Designing a minibinder against an Actinomycetes NUDIX protein

A tryptophan set on a strand offers its broad, flat ring to an approaching helix. It belongs to our target, a NUDIX domain-containing protein from Actinomycetes, and shares the site with a helical histidine, a loop tyrosine and several charged residues.

Target sequence: MDVPFSTDPPPDELITNIHVVCFVDDRIVLCRDDRDAWLVPGGTREAGEAIEDCVIRELREEAGARLAGPLRWLGAHYATSDRPTPYREWQPHPHKAWLWCSAEVVLGGAPTNPDDAEQILEVRAWPFDEAIRLAATDGAHMAELLGLAAELRGAG

The starting minibinder, 87 residues long: MSRMSPEAREAKEEFRRELEEYKARGDDSPEGRAETFIFMEIKMEELKAAGVPNERIQELKDYIREAHRGESYDDQLEAIIQFLERL

Predicted starting complex, target first:
């Protein structure tokens, strides 16, 4: 299975997972899980769920946040499976995409923490350089995605 | 129990084999690490769909995060591969 990144927009029907780089003023929202990792909110798209509805649900569940503007496109990881059949019949096969976007948000409440999702212990908006450093602790790729989001936001 | 279904065993072996291919590529650039990370997330969803219990998936996730602290990228991936063999 190859999983290249591309800024080309995937067809809607291929998008199975969505993550959102969230801005509050000049800060990036990260969510700390029960293993002390600082994560970008997001997750698995539900069957038949529109992209924006998935984002709204994930932000409420993991960040206690609400959209304050439109979604901005960053890119996607495109996966191609070598299997003849999918493990989940309702997911696209053999191609799927993991979408990355950004948005302005407002923080308003605690994460809802449903039992079948990631357990988020803290939600915090970090200064930009600190958010990049914290996200990079668990993977250098996160720092690059956060940097791209900030560049596109500043250009606009 | 310790006994896996045939589907779960197949999914685990596919994950292990494909992760060996990622290790053999040796692409430790930020882009290569991102692709490997997303690959592993997808394979963990496949393990879950194949019937691996969520607690075992969480153990694997925790191990991947700990292995990320390994000294080299090659060592990090090797440690994950060896953990998969025991899963």
């Amino acid at each position: 299975m190859d999983v290249p990144f591309s800024t080309d927009p995937p067809p809607d029907e291929l998008i199975t997972n969505i993550h959102v780089v969230c801005f509050v003023d000049d800060r990036i929202v990260l969510c700390r899980d029960d293993r002390d990792a600082w994560l970008v909110p997001g997750g698995t798209r539900e069957a038949g769920e529109a992209i924006e509805d998935c984002v709204i649900r994930e932000l409420r569940e993991e960040a206690g946040a609400r959209l304050a503007g439109p979604l901005r496109w960053l890119g996607a990881h495109y996966a191609t499976s070598d299997r003849p059949t999918p493990y989940r019949e309702w997911q696209p096969h053999p191609h799927k995409a993991w979408l990355w976007c950004s948005a302005e948000v407002v923080l308003g409440g605690a994460p809802t923490n449903p039992d079948d999702a990631e357990q988020i212990l803290e939600v915090r908006a970090w200064p930009f350089d600190e958010a990049i450093r914290l996200a990079a602790t668990d993977g250098a790729h996160m720092a690059e995605l956060l940097g791209l989001a900030a560049e596109l936001r500043g250009a606009g | 129990m310790s006994r896996m279904s045939p589907e779960a065993r197949e999914a685990k072996e596919e994950f292990r084999r494909e992760l060996e291919e990622y290790k053999a590529r040796g692409d430790d650039s930020p882009e290569g690490r991102a692709e490997t990370f997303i690959f592993m997330e997808i394979k963990m969803e496949e393990l879950k769909a194949a019937g691996v219990p969520n607690e075992r998936i969480q153990e694997l996730k925790d191990y991947i995060r700990e292995a990320h602290r390994g000294e080299s990228y090659d060592d990090q991936l090797e440690a994950i591969i060896q953990f998969l063999e025991r899963l």

The binder's second helix runs across target H141, W98 and Y87. Its first helix meets the target's N-terminus and the loop bearing R83 and Y87, while its third reaches target R35. All structures here are modeled, and every verdict on binding is computed from them rather than measured. Each mutant is compared with the baseline, the best design so far, and edited positions always belong to the binder.

Mutant 1. What happens with E to P at position 14, F to E at position 37 and E to L at position 46? Prediction: the calculation strongly disfavors the set. In the baseline, binder E14 bonds to target R83 and Y87, binder F37 rests on target H141, and binder E46 touches target Y87. The mutant has no reliable placement. Proline may disrupt the first helix, but the edits cannot be separated.

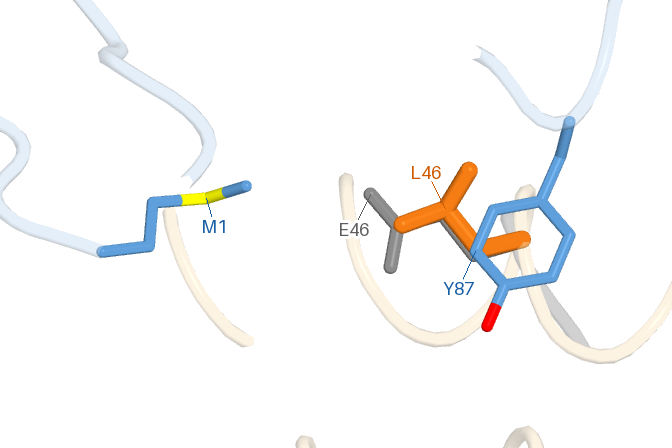
E to L at position 46, overlaid on the baseline pose, with the old side chain gray, the new one orange and target M1 and Y87 blue. In every panel, a dashed line is a polar contact in that particular model; the text counts only contacts that most of the models share.

Mutant 2. How does F to S at position 37 fare? Prediction: computed binding goes up, and this becomes the baseline. The phenylalanine simply leans on target H141, whereas serine hydrogen-bonds to that histidine and to the backbone of target A140. A small hydroxyl group seems to suit this spot because it can approach polar atoms closely.

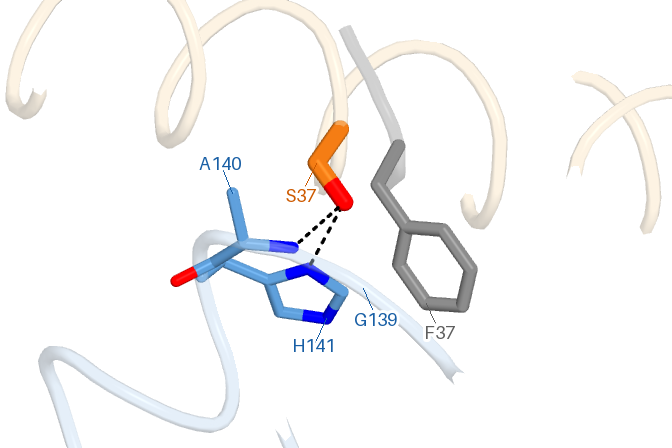
F to S at position 37, beside target G139, A140 and H141.

Mutant 3. What about I to T at position 42? Prediction: the edit is computed to be highly unfavorable. The isoleucine, in the second helix, lies against target V3 and W98, and with threonine the model cannot settle on a pose. A smaller, more polar side chain probably covers these hydrophobic partners poorly.

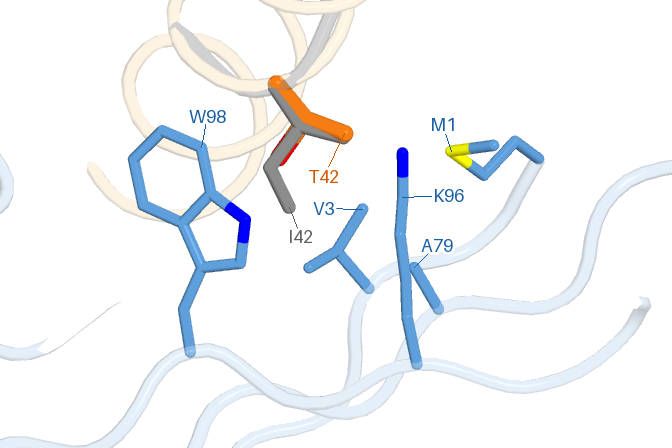
I to T at position 42, overlaid on the baseline pose near target V3 and W98.

Mutant 4. What follows from E to R at position 10, I to L at position 42 and K to Y at position 48? Prediction: this is a poorer predicted binder. Leucine keeps target V3 and W98 and adds M1 and A79, while position 48 only grazes target R88 either way. Position 10 loses its salt bridge to target R83. That charge reversal is a plausible cost, though the leucine may also contribute.

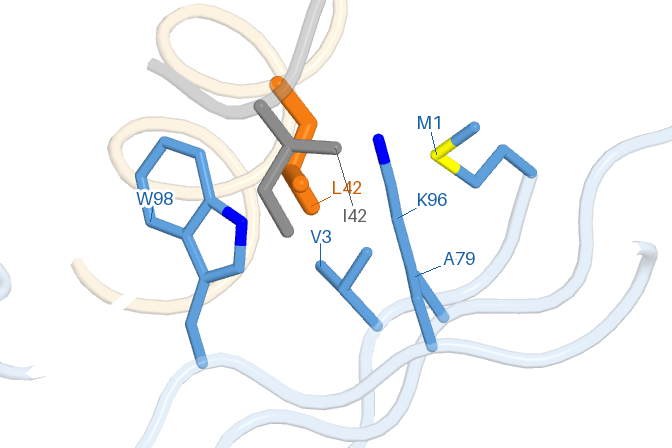
I to L at position 42, among target M1, V3, A79 and W98.

Mutant 5. How do I to V at position 38, F to L at position 39 and E to D at position 46 play out? Prediction: the calculation favors them, and all three enter the baseline. Valine keeps target V3, H77 and H141, leucine keeps target M1, and aspartate preserves a salt bridge to target K96. Binder E41 also gains hydrogen bonds to target H19 and H141. Together, the smaller side chains may let the second helix seat better.

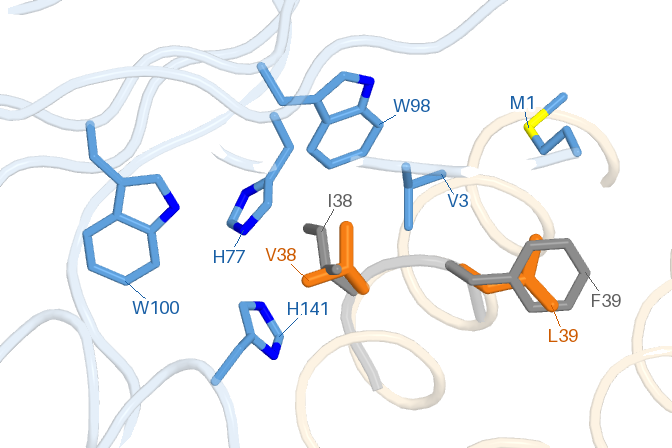
I to V at position 38 and F to L at position 39, with target M1, V3, H77 and H141.

Mutant 6. What comes of V to T at position 38, L to D at position 39 and A to F at position 50? Prediction: computed binding goes down sharply. No dependable pose emerges. The first two edits put polar groups where hydrocarbon meets target V3 and M1, and the third adds bulk beside target Y87. Any of these could be responsible.

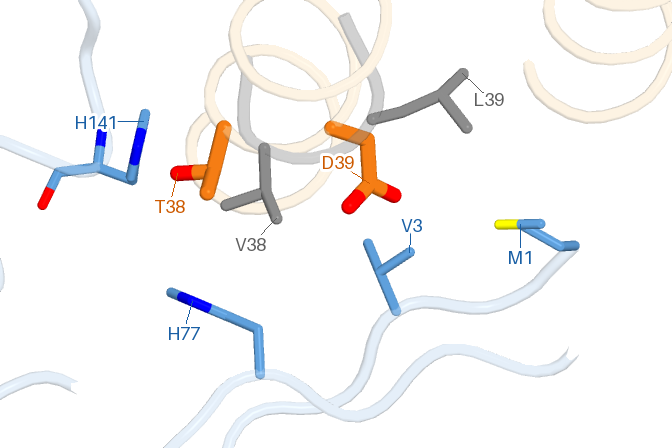
V to T at position 38 and L to D at position 39, overlaid on the baseline pose near target M1, V3 and H77.

Mutant 7. What does A to I at position 49 do? Prediction: it is expected to be about neutral, so the baseline stays. Alanine touches target Y87 and R88; isoleucine reaches target R88, W90 and Q91, and its backbone hydrogen-bonds to that arginine. Meanwhile, binder E7 loses target R83 and Y87, which may cancel the gain.

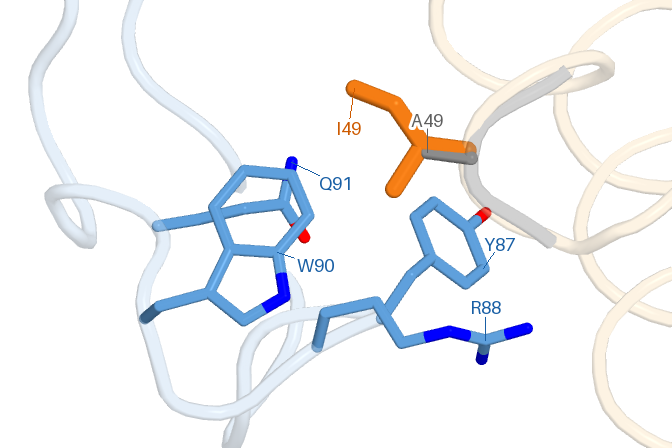
A to I at position 49, beside target Y87, R88, W90 and Q91.

Mutant 8. And A to F at position 34? Prediction: the mutant is a far poorer predicted binder. Alanine, early in the second helix, sits against target A140 and H141. The ring reaches target H77, W100, H141 and L145, but binder S37 loses target G139 and binder E7 loses target R83. The extra bulk may shift the binder, so touching more residues need not help.

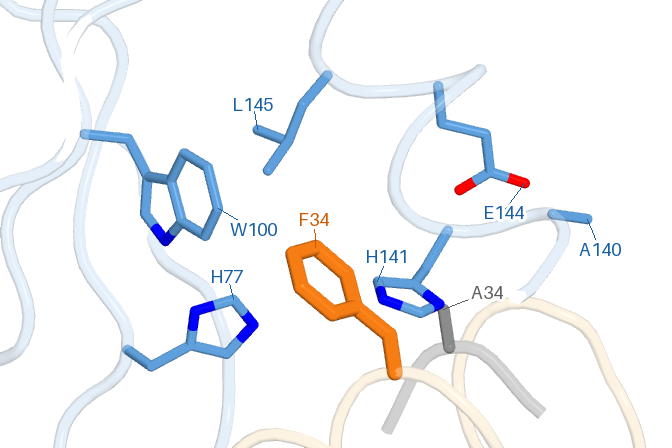
A to F at position 34, among target H77, W100, H141 and L145.

Mutant 9. Where does V to Y at position 38 lead? Prediction: it is heavily disfavored by the calculation. Valine nestles among target V3, H77 and H141, and the tyrosine mutant cannot be placed with confidence. Both isoleucine and valine are accommodated here, so the aromatic ring is probably too large.

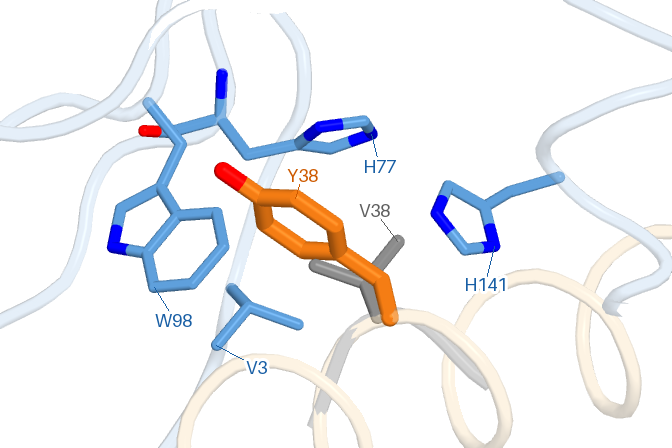
V to Y at position 38, overlaid on the baseline pose near target V3, H77 and H141.

Mutant 10. What is the effect of E to M at position 10, R to E at position 25 and E to D at position 45? Prediction: the trio is computed to be very unfavorable. The original residues form salt bridges with target R83, D2 and R88, respectively. The edits remove one charge, reverse another and shorten the reach of the third. Without a trustworthy pose, their shares remain unknown.

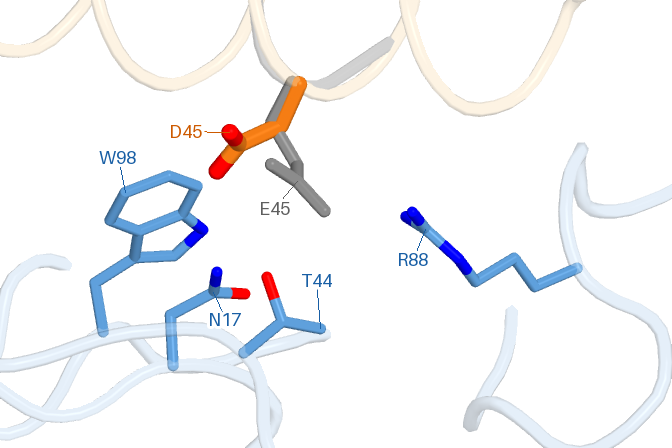
E to D at position 45, overlaid on the baseline pose near target T44, R88 and W98.

Mutant 11. How does D to N at position 46 compare? Prediction: computed binding goes down. Asparagine still touches target Y87 but lacks the salt bridge to target K96, and binder E41 loses its hydrogen bonds to target H19 and H141. Since the two side chains are nearly the same size, the negative charge appears to matter.

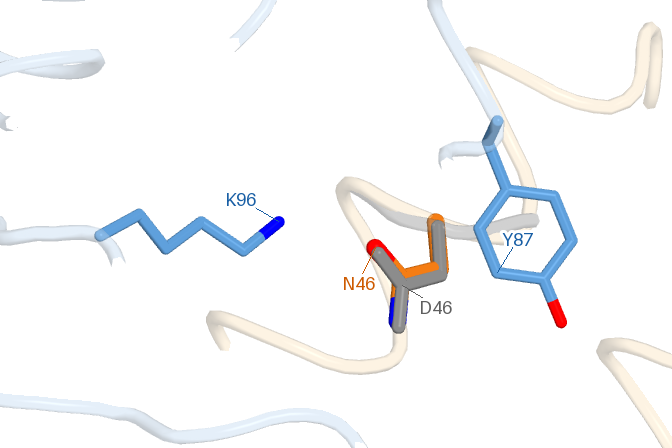
D to N at position 46, beside target Y87 and K96.

Mutant 12. What about S to A at position 37, L to W at position 39 and E to D at position 41? Prediction: the combination is expected to be highly deleterious. Alanine gives up serine's hydrogen bond to target H141, and the shorter acid no longer bonds to target H19. Tryptophan adds target V3 to the contact with M1. The lost polar bonds may explain the drop, although no edit is isolated.

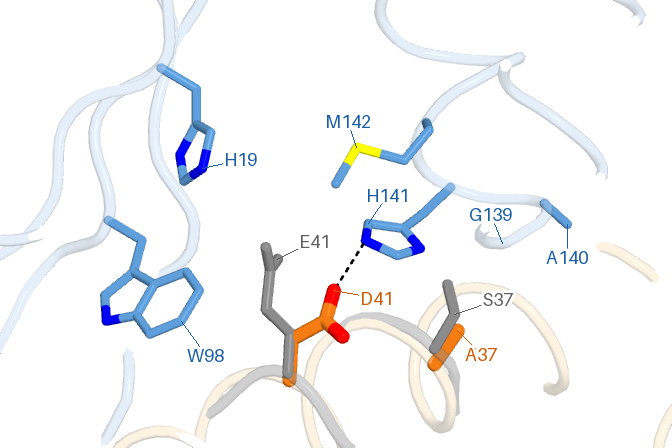
E to D at position 41 and S to A at position 37, with target H19, W98 and H141.

Mutant 13. How do I to Q at position 42, A to M at position 49 and D to Q at position 62 fare? Prediction: computed binding falls steeply. The model finds no convincing arrangement. Glutamine at 42 would bring a polar group to target V3 and W98, echoing the earlier threonine, while position 62 loses the charge that pairs with target R35. Methionine's part is unclear.

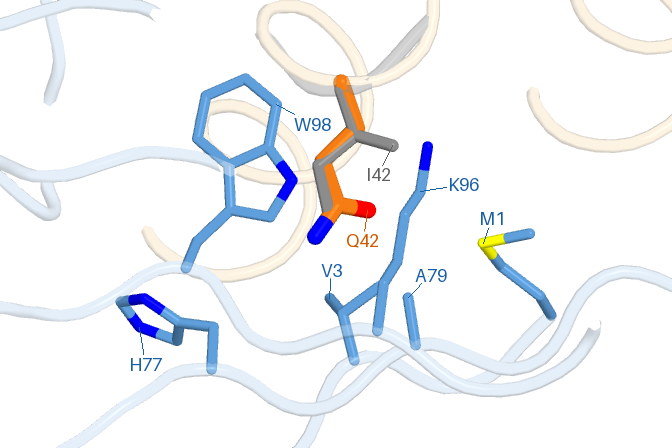
I to Q at position 42, overlaid on the baseline pose near target V3 and W98.

Mutant 14. What happens with Q to M at position 58? Prediction: computed binding is essentially unchanged, and the edit is not kept. This third-helix glutamine touches target R35 and hydrogen-bonds to target E118. Methionine lies against both without the bond, suggesting that packing can stand in for it.

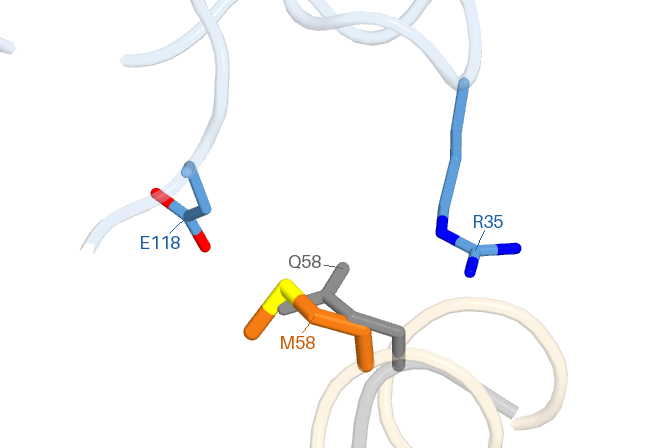
Q to M at position 58, beside target R35 and E118.

Mutant 15. What do A to R at position 11, A to G at position 34 and A to V at position 50 bring? Prediction: the calculation disfavors them by a wide margin. Binder A11 and A50 both touch target Y87, so larger residues may crowd it. Glycine removes the methyl group facing target A140 and H141 and may loosen the helix. There is no reliable pose to distinguish these ideas.

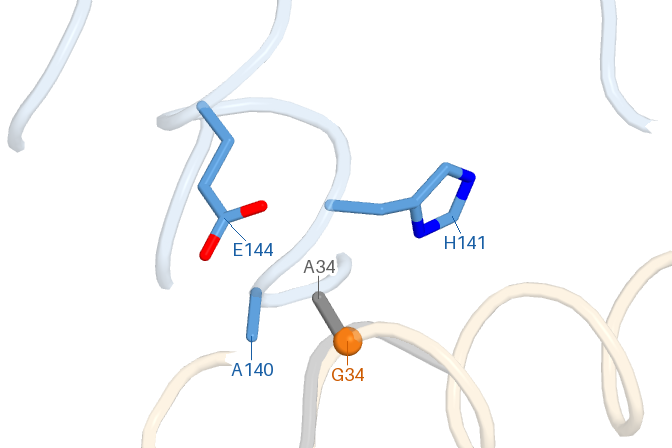
A to G at position 34, overlaid on the baseline pose near target A140 and H141.

Mutant 16. What does E to P at position 18 do? Prediction: it is computed to be unfavorable. The glutamate rests on target M1 and hydrogen-bonds to its backbone. Proline only brushes that residue, and binder L39 loses it too. A looser hold on the target's N-terminus is a likely cause, perhaps alongside strain in the first helix.

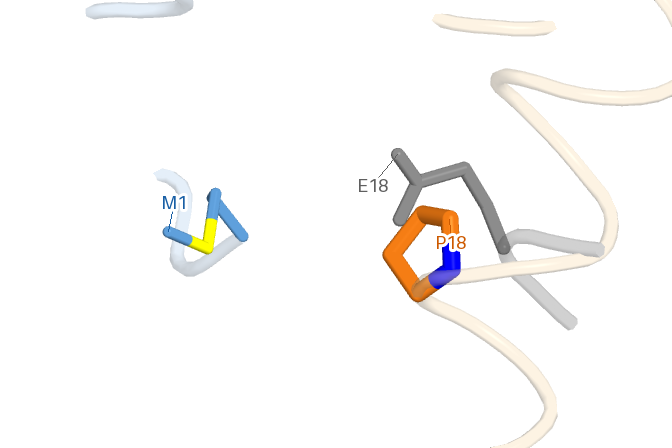
E to P at position 18, beside target M1.

Mutant 17. Where do Y to M at position 22, A to R at position 34 and A to D at position 50 lead? Prediction: the result is a much poorer predicted binder. Methionine loses tyrosine's hydrogen bond to the backbone of target M1. Aspartate scarcely reaches target Y87, which also loses its contacts with binder E7 and E14. Arginine gains a salt bridge to target E144, apparently too little to compensate, and its bulk may carry a cost of its own.

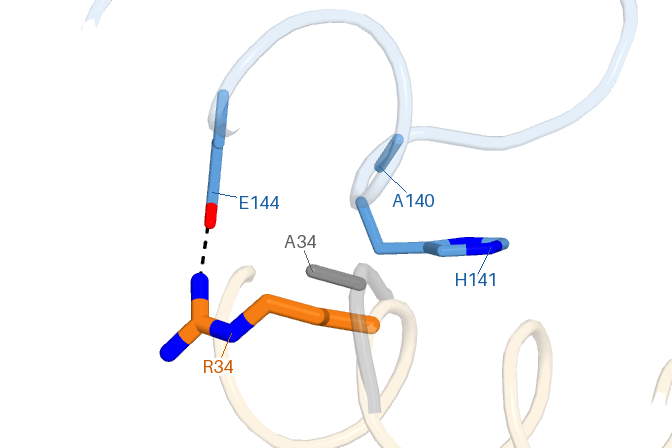
A to R at position 34, with target A140, H141 and E144.

Mutant 18. What comes of E to L at position 7, E to H at position 41 and A to I at position 49? Prediction: the set is expected to be beneficial, and it becomes the baseline. Leucine keeps target Y87 but gives up a salt bridge to target R83. Histidine trades glutamate's bonds to target H19 and H141 for one to the backbone of target D138, and lies against target W98 and H141. Binder K61 now pairs with target D138, and isoleucine again reaches target W90 and Q91. Because the isoleucine alone is about neutral, the gain probably needs at least one of the other edits.

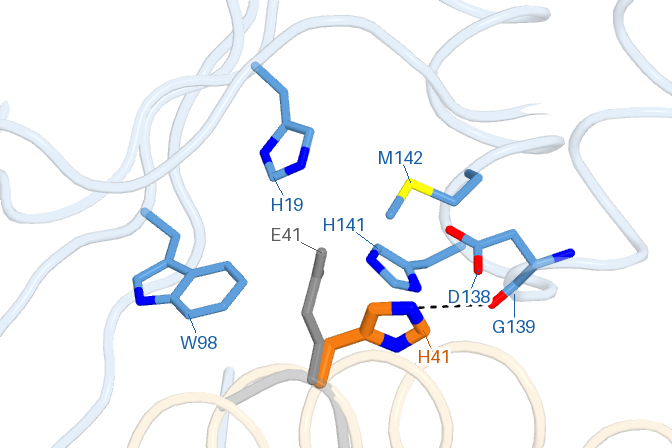
E to H at position 41, among target H19, W98, D138 and H141.

Mutant 18 is the best design overall, a far better predicted binder than the start, with a confidently modeled interface. It carries the new binder residues L7, S37, V38, L39, H41, D46 and I49.

Final sequence: MSRMSPLAREAKEEFRRELEEYKARGDDSPEGRAETSVLMHIKMEDLKIAGVPNERIQELKDYIREAHRGESYDDQLEAIIQFLERL

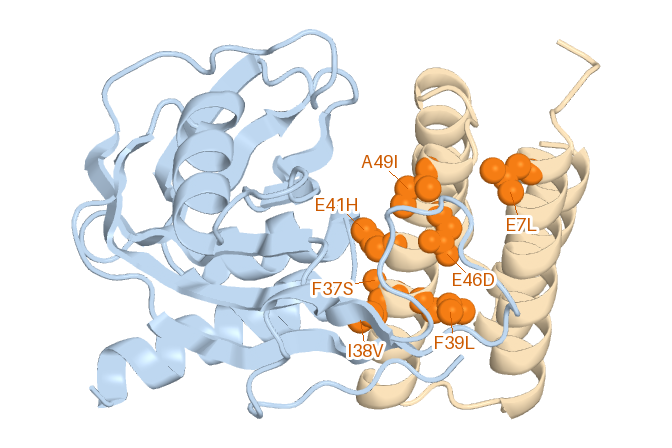
The final complex, with the target pale blue, the binder pale orange and side chains that differ from the start as orange spheres.

So what does this target want? The predictions favor a second helix with modestly sized side chains: alanine at 34 and a hydrogen-bonding serine at 37 beside target H141, then aliphatic residues at 38, 39 and 42 over target M1, V3 and W98. They also favor an acid at 46 facing target K96. Histidine at 41 fits beside target W98, though its support, like that for valine at 38 and leucine at 39, comes only from combined edits.

Around that core, the favored design holds the target's N-terminus with binder E18, Y22 and R25. Binder acids meet target R83 from positions 10 and 14, target T44 from 45 and target R35 from 62. Positions 49 and 58 appear to allow some latitude.

The calculations argue against aromatic bulk at 34 or 38, polar residues at 42, loss of the charge at 46 and proline in the first helix. More tentatively, they discourage enlarging the binder alanines at 11 and 50 near target Y87.